Designing a minibinder against a DUF4926 domain protein

A glutamate in a target loop lies where an arginine and a threonine of the starting binder converge. The target is a DUF4926 domain-containing protein from Candidatus Pacearchaeota, and the binder has 77 residues. Every structure and binding change here is calculated by a model, and none is measured.

Target sequence: MNTKYKRHQKVKLLQAPDPEDVEYHTENLANEEAAQTTPIEAGMLGEINVILQNGTYHVKILDDKGQELAYAPFDEDSLEAAD

Starting binder: NNNRRNRRRVRYKGRLATYRMAATAVGVQEGLSEEQLQRLLSMITEDGYIELEASHPVKSMDDLVDALYEVAEDMLQ

Predicted complex (target, then binder):
């Protein structure tokens, strides 16, 4: 399979994901309700976690400490490489 | 004494659809047969937990995906 991004590659979000598709990482947060109110926005950093068929990716979205904040699907065109 | 496989059954609560997509992708990438892929997918319980043997605690989707790769590699050996 020929893909634009590789697993573990750093990416930047070009679009916000559909909120219904976001899985927040709640086990490391003190308050699950507060975690679910953190918006995922364009400009945030992520890391490719799974390469799906059809050019879709599951991305580990990172907080400002580089730890998993959330996990969501993105089309290839919704991402750009982040060096 | 390295490369020892210290596996424990772990449970992880995640979205079923997300697991199915991730497990399918991992299985295809690792070259699992159709039967092996069905075994990987059968690790989803009806009450929304994923149960699998892992060498590490599973506390995030990142950890779960790492464990999926471990399980898939074991199926190929």
């Amino acid at each position: 399979m020929n893909t634009k991004y590789k697993r573990h590659q750093k990416v930047k979000l070009l679009q916000a994901p559909d909120p219904e598709d976001v899985e927040y990482h709640t086990e490391n947060l003190a308050n699950e309700e507060a975690a679910q109110t953190t918006p995922i926005e364009a400009g945030m950093l992520g890391e490719i976690n799974v390469i799906l068929q059809n050019g879709t990716y599951h991305v580990k979205i990172l907080d400002d400490k580089g730890q998993e904040l959330a996990y969501a699907p993105f089309d290839e065109d919704s991402l750009e490489a982040a060096d | 004494n390295n490369n020892r496989r210290n596996r424990r059954r772990v449970r992880y609560k995640g979205r079923l659809a997300t697991y199915r997509m991730a497990a399918t992708a991992v299985g295809v990438q690792e070259g699992l047969s159709e039967e092996q892929l069905q075994r990987l997918l059968s690790m989803i319980t009806e009450d929304g937990y994923i149960e699998l043997e892992a060498s590490h605690p599973v506390k995030s989707m990142d950890d779960l995906v790492d464990a999926l790769y471990e399980v898939a590699e074991d199926m190929l050996q």

Each mutant is built from, and compared with, the best binder so far, called the baseline.

1. Q: What do R15Y, Q29L and Y69W do together? A: They are predicted to diminish binding greatly. In the baseline, loop residue Arg15 hydrogen-bonds to the target's Glu20 and Glu23, Gln29 bonds to the backbone of target Ile51, and Tyr69 rests against target Arg7. The mutant has no reliable placement, and the blame cannot be divided.

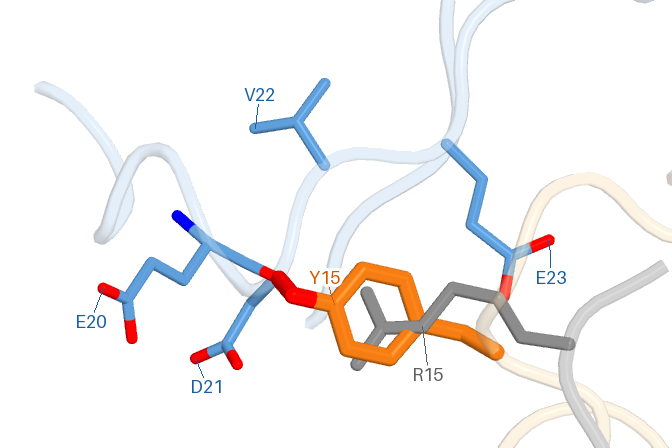
R15Y near target Glu20 and Glu23, with the old side chain gray, the new one orange and target residues blue. Dashes in these pictures mark polar contacts in a single prediction; the description keeps to bonds found in a majority of the models.

2. Q: How does R15H fare? A: Predicted affinity falls. The binder's histidine only grazes target Glu23, and the arginine's hydrogen bonds are gone. Being shorter and mostly uncharged, histidine probably suits this acidic loop less well.

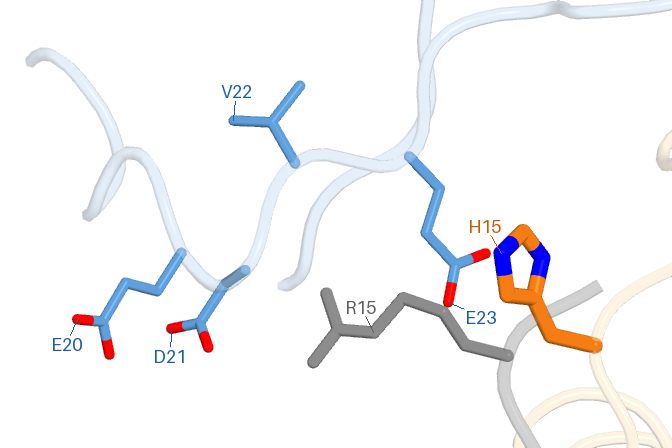
R15H beside target residues Glu20 to Glu23.

3. Q: What about A22T with Q29N, both in helix 1? A: This mutant is a poorer predicted binder. Threonine, like alanine, scarcely reaches the target's Val50 and His58. Asn29 brushes target Met1 and Ile51 without the glutamine's hydrogen bond, a loss that may contribute.

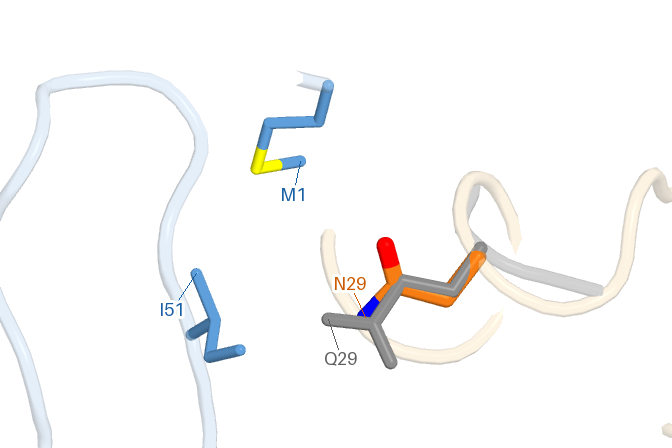
Q29N with target Met1 and Ile51.

4. Q: What happens with V65L in helix 3? A: Predicted binding is much weaker. The binder's valine sits against target Asn49 and Val50, whereas the leucine mutant cannot be positioned with confidence. Both side chains are hydrophobic, so the likely problem is size or shape.

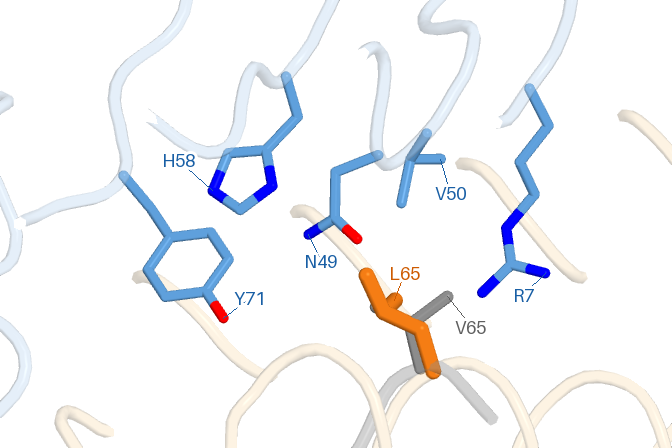
V65L among target Arg7, Asn49, Val50, His58 and Tyr71.

5. Q: And M61H, in the same helix? A: The calculation disfavors it. Histidine keeps the methionine's contact with target Tyr71 and also touches and hydrogen-bonds to target Glu23. These contacts do not explain the decline, though a flexible, nonpolar side chain may simply fit better.

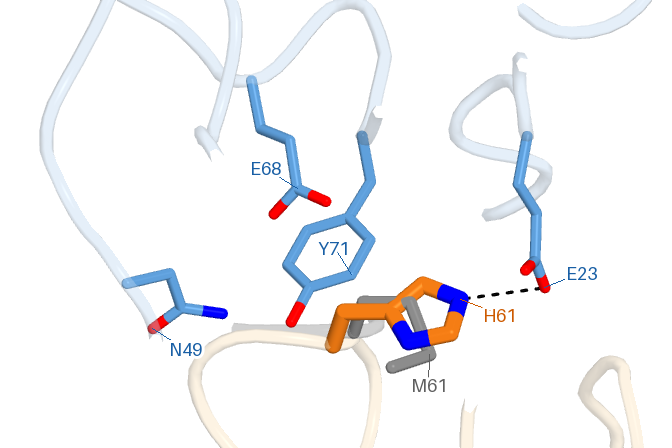
M61H near target Glu23 and Tyr71.

6. Q: What follows from R15D and Y69I? A: Predicted affinity falls steeply, and the binder's placement becomes uncertain. Aspartate brings negative charge where arginine met the target's Glu20 and Glu23, which could cause repulsion. The aromatic ring against target Arg7 is also removed, so either replacement may matter.

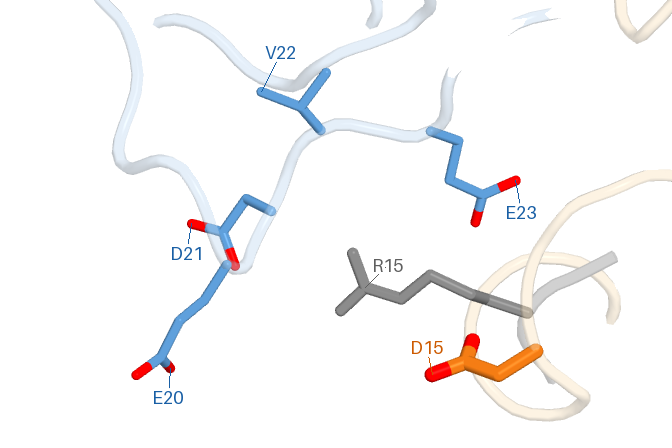
R15D near target Glu20 and Glu23, with the mutant laid onto the baseline's pose.

7. Q: How does helix 1 take T18N and A25Y? A: The pair is predicted to diminish binding. The binder's Thr18 hydrogen-bonds to target Glu23 and contacts Tyr71, while its Ala25 nestles against target Leu52. The mutant yields no dependable pose. Tyrosine may be too bulky here, but its effect is not isolated.

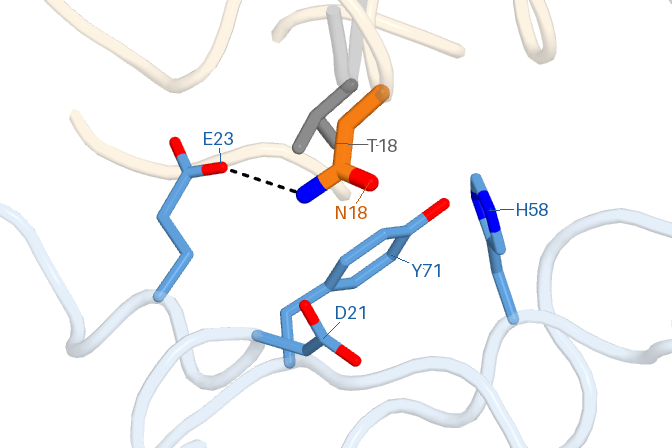
T18N near target Glu23 and Tyr71.

8. Q: What comes of Q29N with K59R? A: Predicted affinity rises, and this mutant becomes the baseline. Asn29 now preserves the bond to the backbone of target Ile51. Loop residue Lys59 hardly touched the target's His25 and Glu27, but Arg59 makes a backbone hydrogen bond with His25 and lies against Glu27, plausibly helped by their opposite charges. Binder Val28 also meets target Gln53. Since Q29N appeared in mutant 3 as well, its value may depend on its partner.

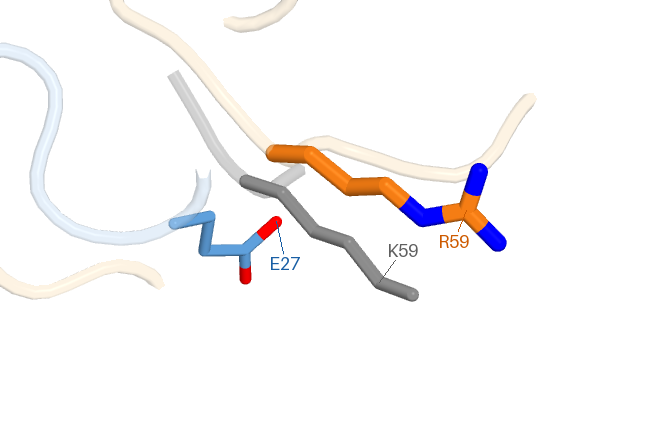
K59R beside target Glu27.

9. Q: What is the effect of R59K, S60T and Y69I? A: The result is a far poorer predicted binder, with no trustworthy pose. It undoes the arginine facing target Glu27, adds a branch at binder position 60 near the target's His25 and Glu68, and removes the ring beside target Arg7. Any of these could be responsible.

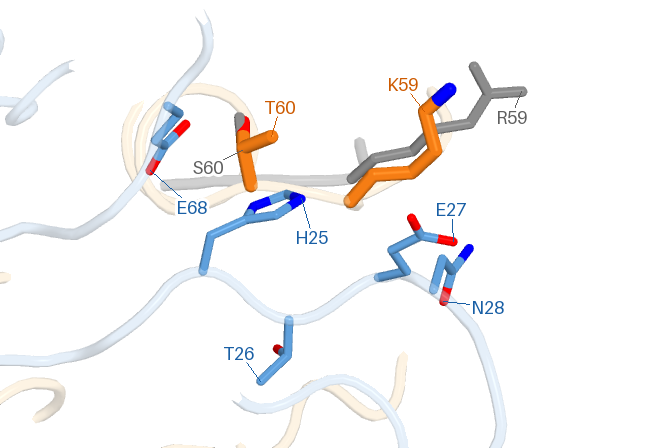
R59K and S60T near target His25, Glu27 and Glu68.

10. Q: How do N1Q, A22F and D66T combine? A: They are predicted to boost binding, and all are carried forward. Binder position 1 has no lasting target contact either way. Phe22 settles against the target's Val50 and His58, which alanine hardly reached, probably filling spare room. Thr66 replaces a salt bridge to target Arg7 with a hydrogen bond. Binder Asp62 gains a salt bridge to Arg7 and backbone bonds with it and target Tyr71, although binder Arg15 lets go of target Glu20 and Asp21. No single replacement can be credited.

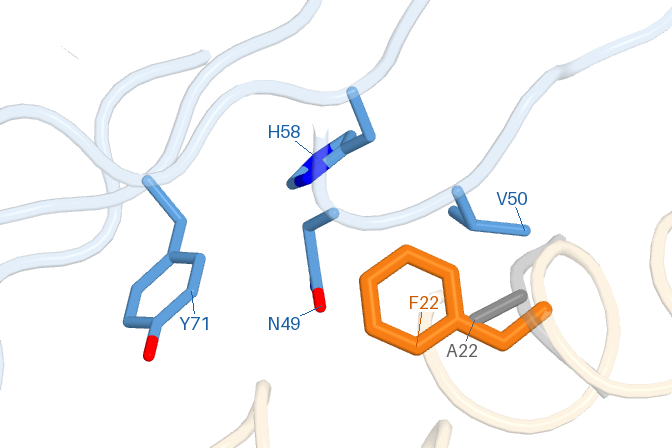
A22F among target Asn49, Val50, His58 and Tyr71.

11. Q: What does E35K do in helix 2? A: Predicted binding is weaker. Neither side chain holds a contact with the target, and binder Arg15 even regains its bond to the backbone of target Glu20. The contacts leave this result unexplained.

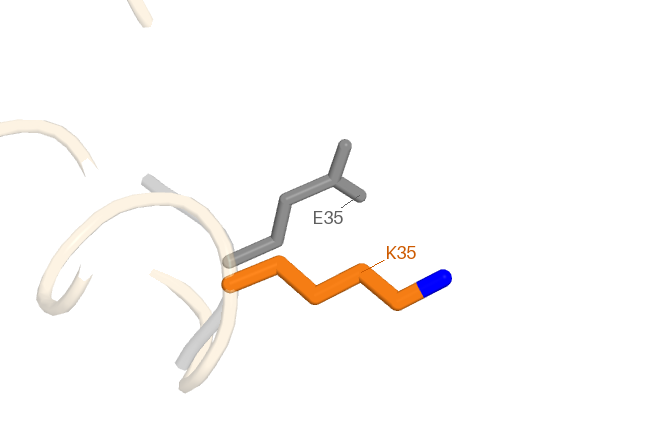
E35K, with no target residue near enough to draw.

12. Q: What does Y19F do in helix 1? A: The calculation favors it, making it the new baseline. Neither ring engages the target steadily, but binder Arg15 gains hydrogen bonds to the backbone of target Glu20 and Val22. Removing the hydroxyl may adjust the binder indirectly, though mutant 11 shows that the Glu20 bond alone is not enough.

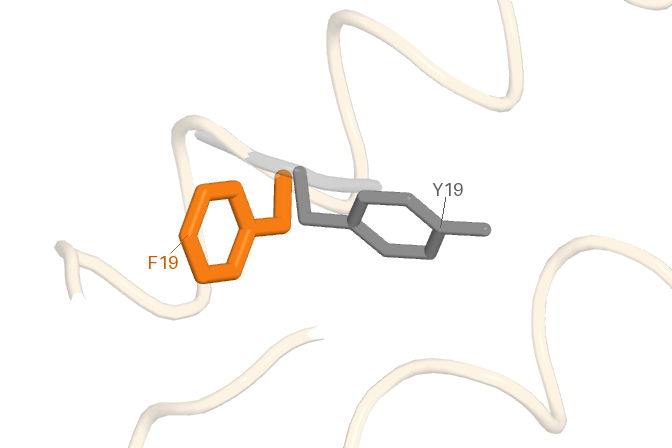
Y19F, with no target residue within drawing range.

13. Q: What about F22M with S60A? A: Predicted affinity falls sharply. Met22 leans on target Tyr71 in place of the phenylalanine's partners, Val50 and His58. Ala60, like serine, only skims the target. Binder Thr18 loses its hold on target Glu23, and binder Arg15 its bond to target Val22, suggesting that the disturbance spreads.

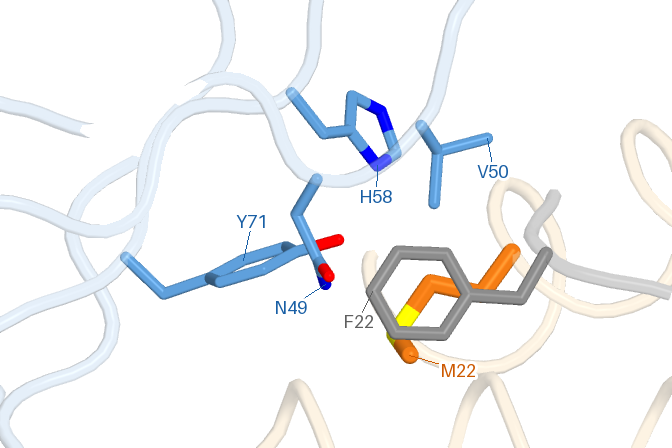
F22M near target Val50, His58 and Tyr71.

14. Q: How do S60R and V65A fare? A: The calculation strongly disfavors them. Arg60 gains a hydrogen bond to target His25, but Ala65 gives up the valine's close fit against target Arg7 and Val50. Binder Arg15 loses its bonds to target Glu20 and Val22, and binder Asp62 approaches the similarly charged target Glu68. New contacts from binder Phe22 to target Leu52 and from binder Tyr69 to target Arg7 apparently cannot compensate.

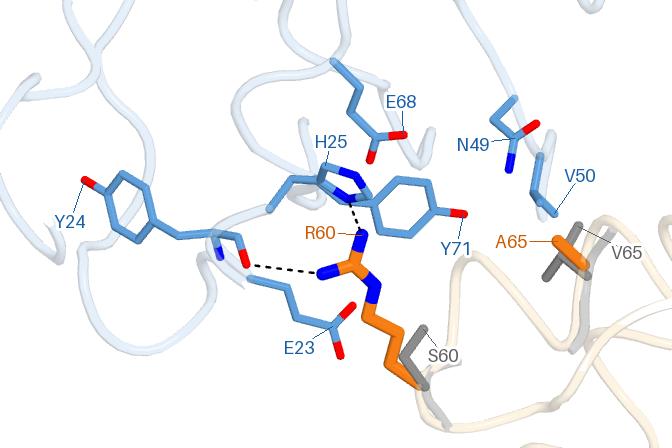
S60R and V65A near target His25, Val50 and Glu68, with the baseline binder laid onto the new pose.

15. Q: What results from T18R and S60N? A: Predicted binding is far weaker, and the model finds no convincing arrangement. Binder Thr18 was bonded to target Glu23, while Ser60 touched the target only lightly. Arginine complements glutamate in charge but may be too long here; the asparagine could also be at fault.

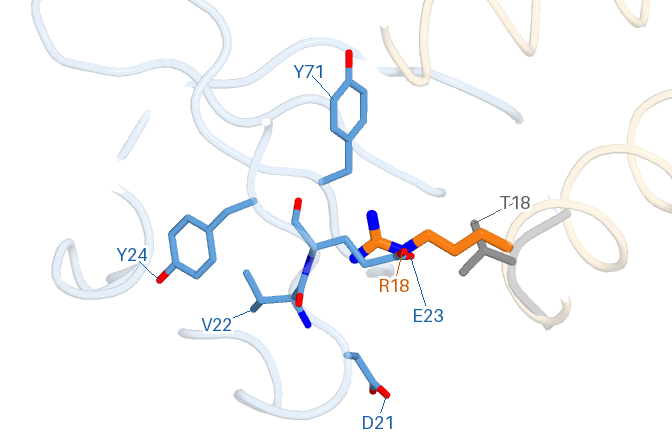
T18R near target Glu23 and Tyr71, with the mutant laid onto the baseline's pose.

16. Q: What happens with R15Y and F22T? A: They are predicted to diminish binding severely, leaving the pose unresolved. The binder gives up both the arginine that salt-bridges target Glu23 and bonds to the neighboring backbone, and the ring against target Val50 and His58. Both losses plausibly count.

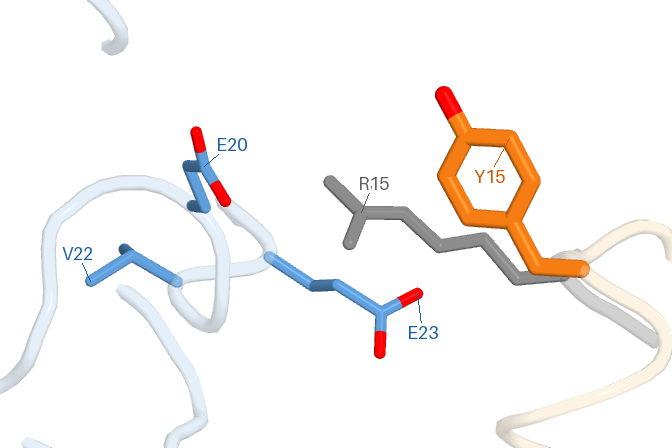
R15Y near target Glu20, Val22 and Glu23, with the mutant laid onto the baseline's pose.

Mutant 12 is the best design overall, a far better predicted binder than the start, with a confidently modelled interface. It carries N1Q, Y19F, A22F, Q29N, K59R and D66T.

Final binder: QNNRRNRRRVRYKGRLATFRMFATAVGVNEGLSEEQLQRLLSMITEDGYIELEASHPVRSMDDLVTALYEVAEDMLQ

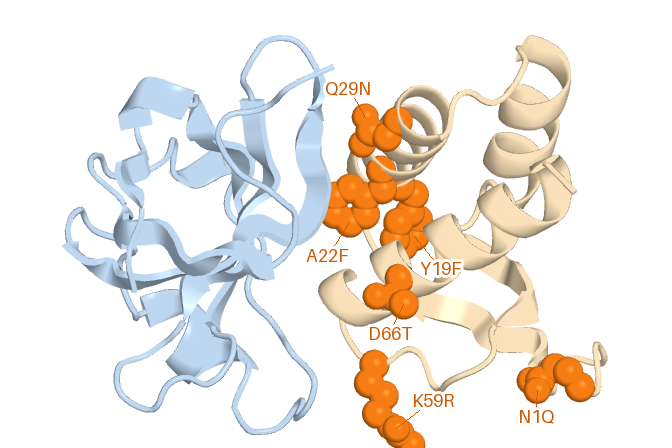
The final complex, with the target pale blue, the binder pale orange and changed side chains as orange spheres.

At the target's acidic loop, Glu20 to Glu23, the predictions favor a long cationic hydrogen-bond donor, binder Arg15, supported by the small, polar Thr18. Across the target's Val50, Leu52 and His58, they favor nonpolar packing from binder Met21, Ala25 and the aromatic Phe22, with Asn29 bonding to the backbone of target Ile51. In helix 3, they favor the flexible Met61 against target Tyr71 and the compact Val65 against target Val50, while binder Asp62 salt-bridges the target's Arg7 and Lys60 and binder Thr66 hydrogen-bonds to that arginine. Away from the target, binder Phe19 is preferred to tyrosine.

The calculations argue against histidine at binder positions 15 or 61, leucine at 65 and lysine at 35. Every mutant that replaces binder Arg15, Thr18, Ser60 or Tyr69 is also disfavored, although the evidence for the last three comes only from combined replacements.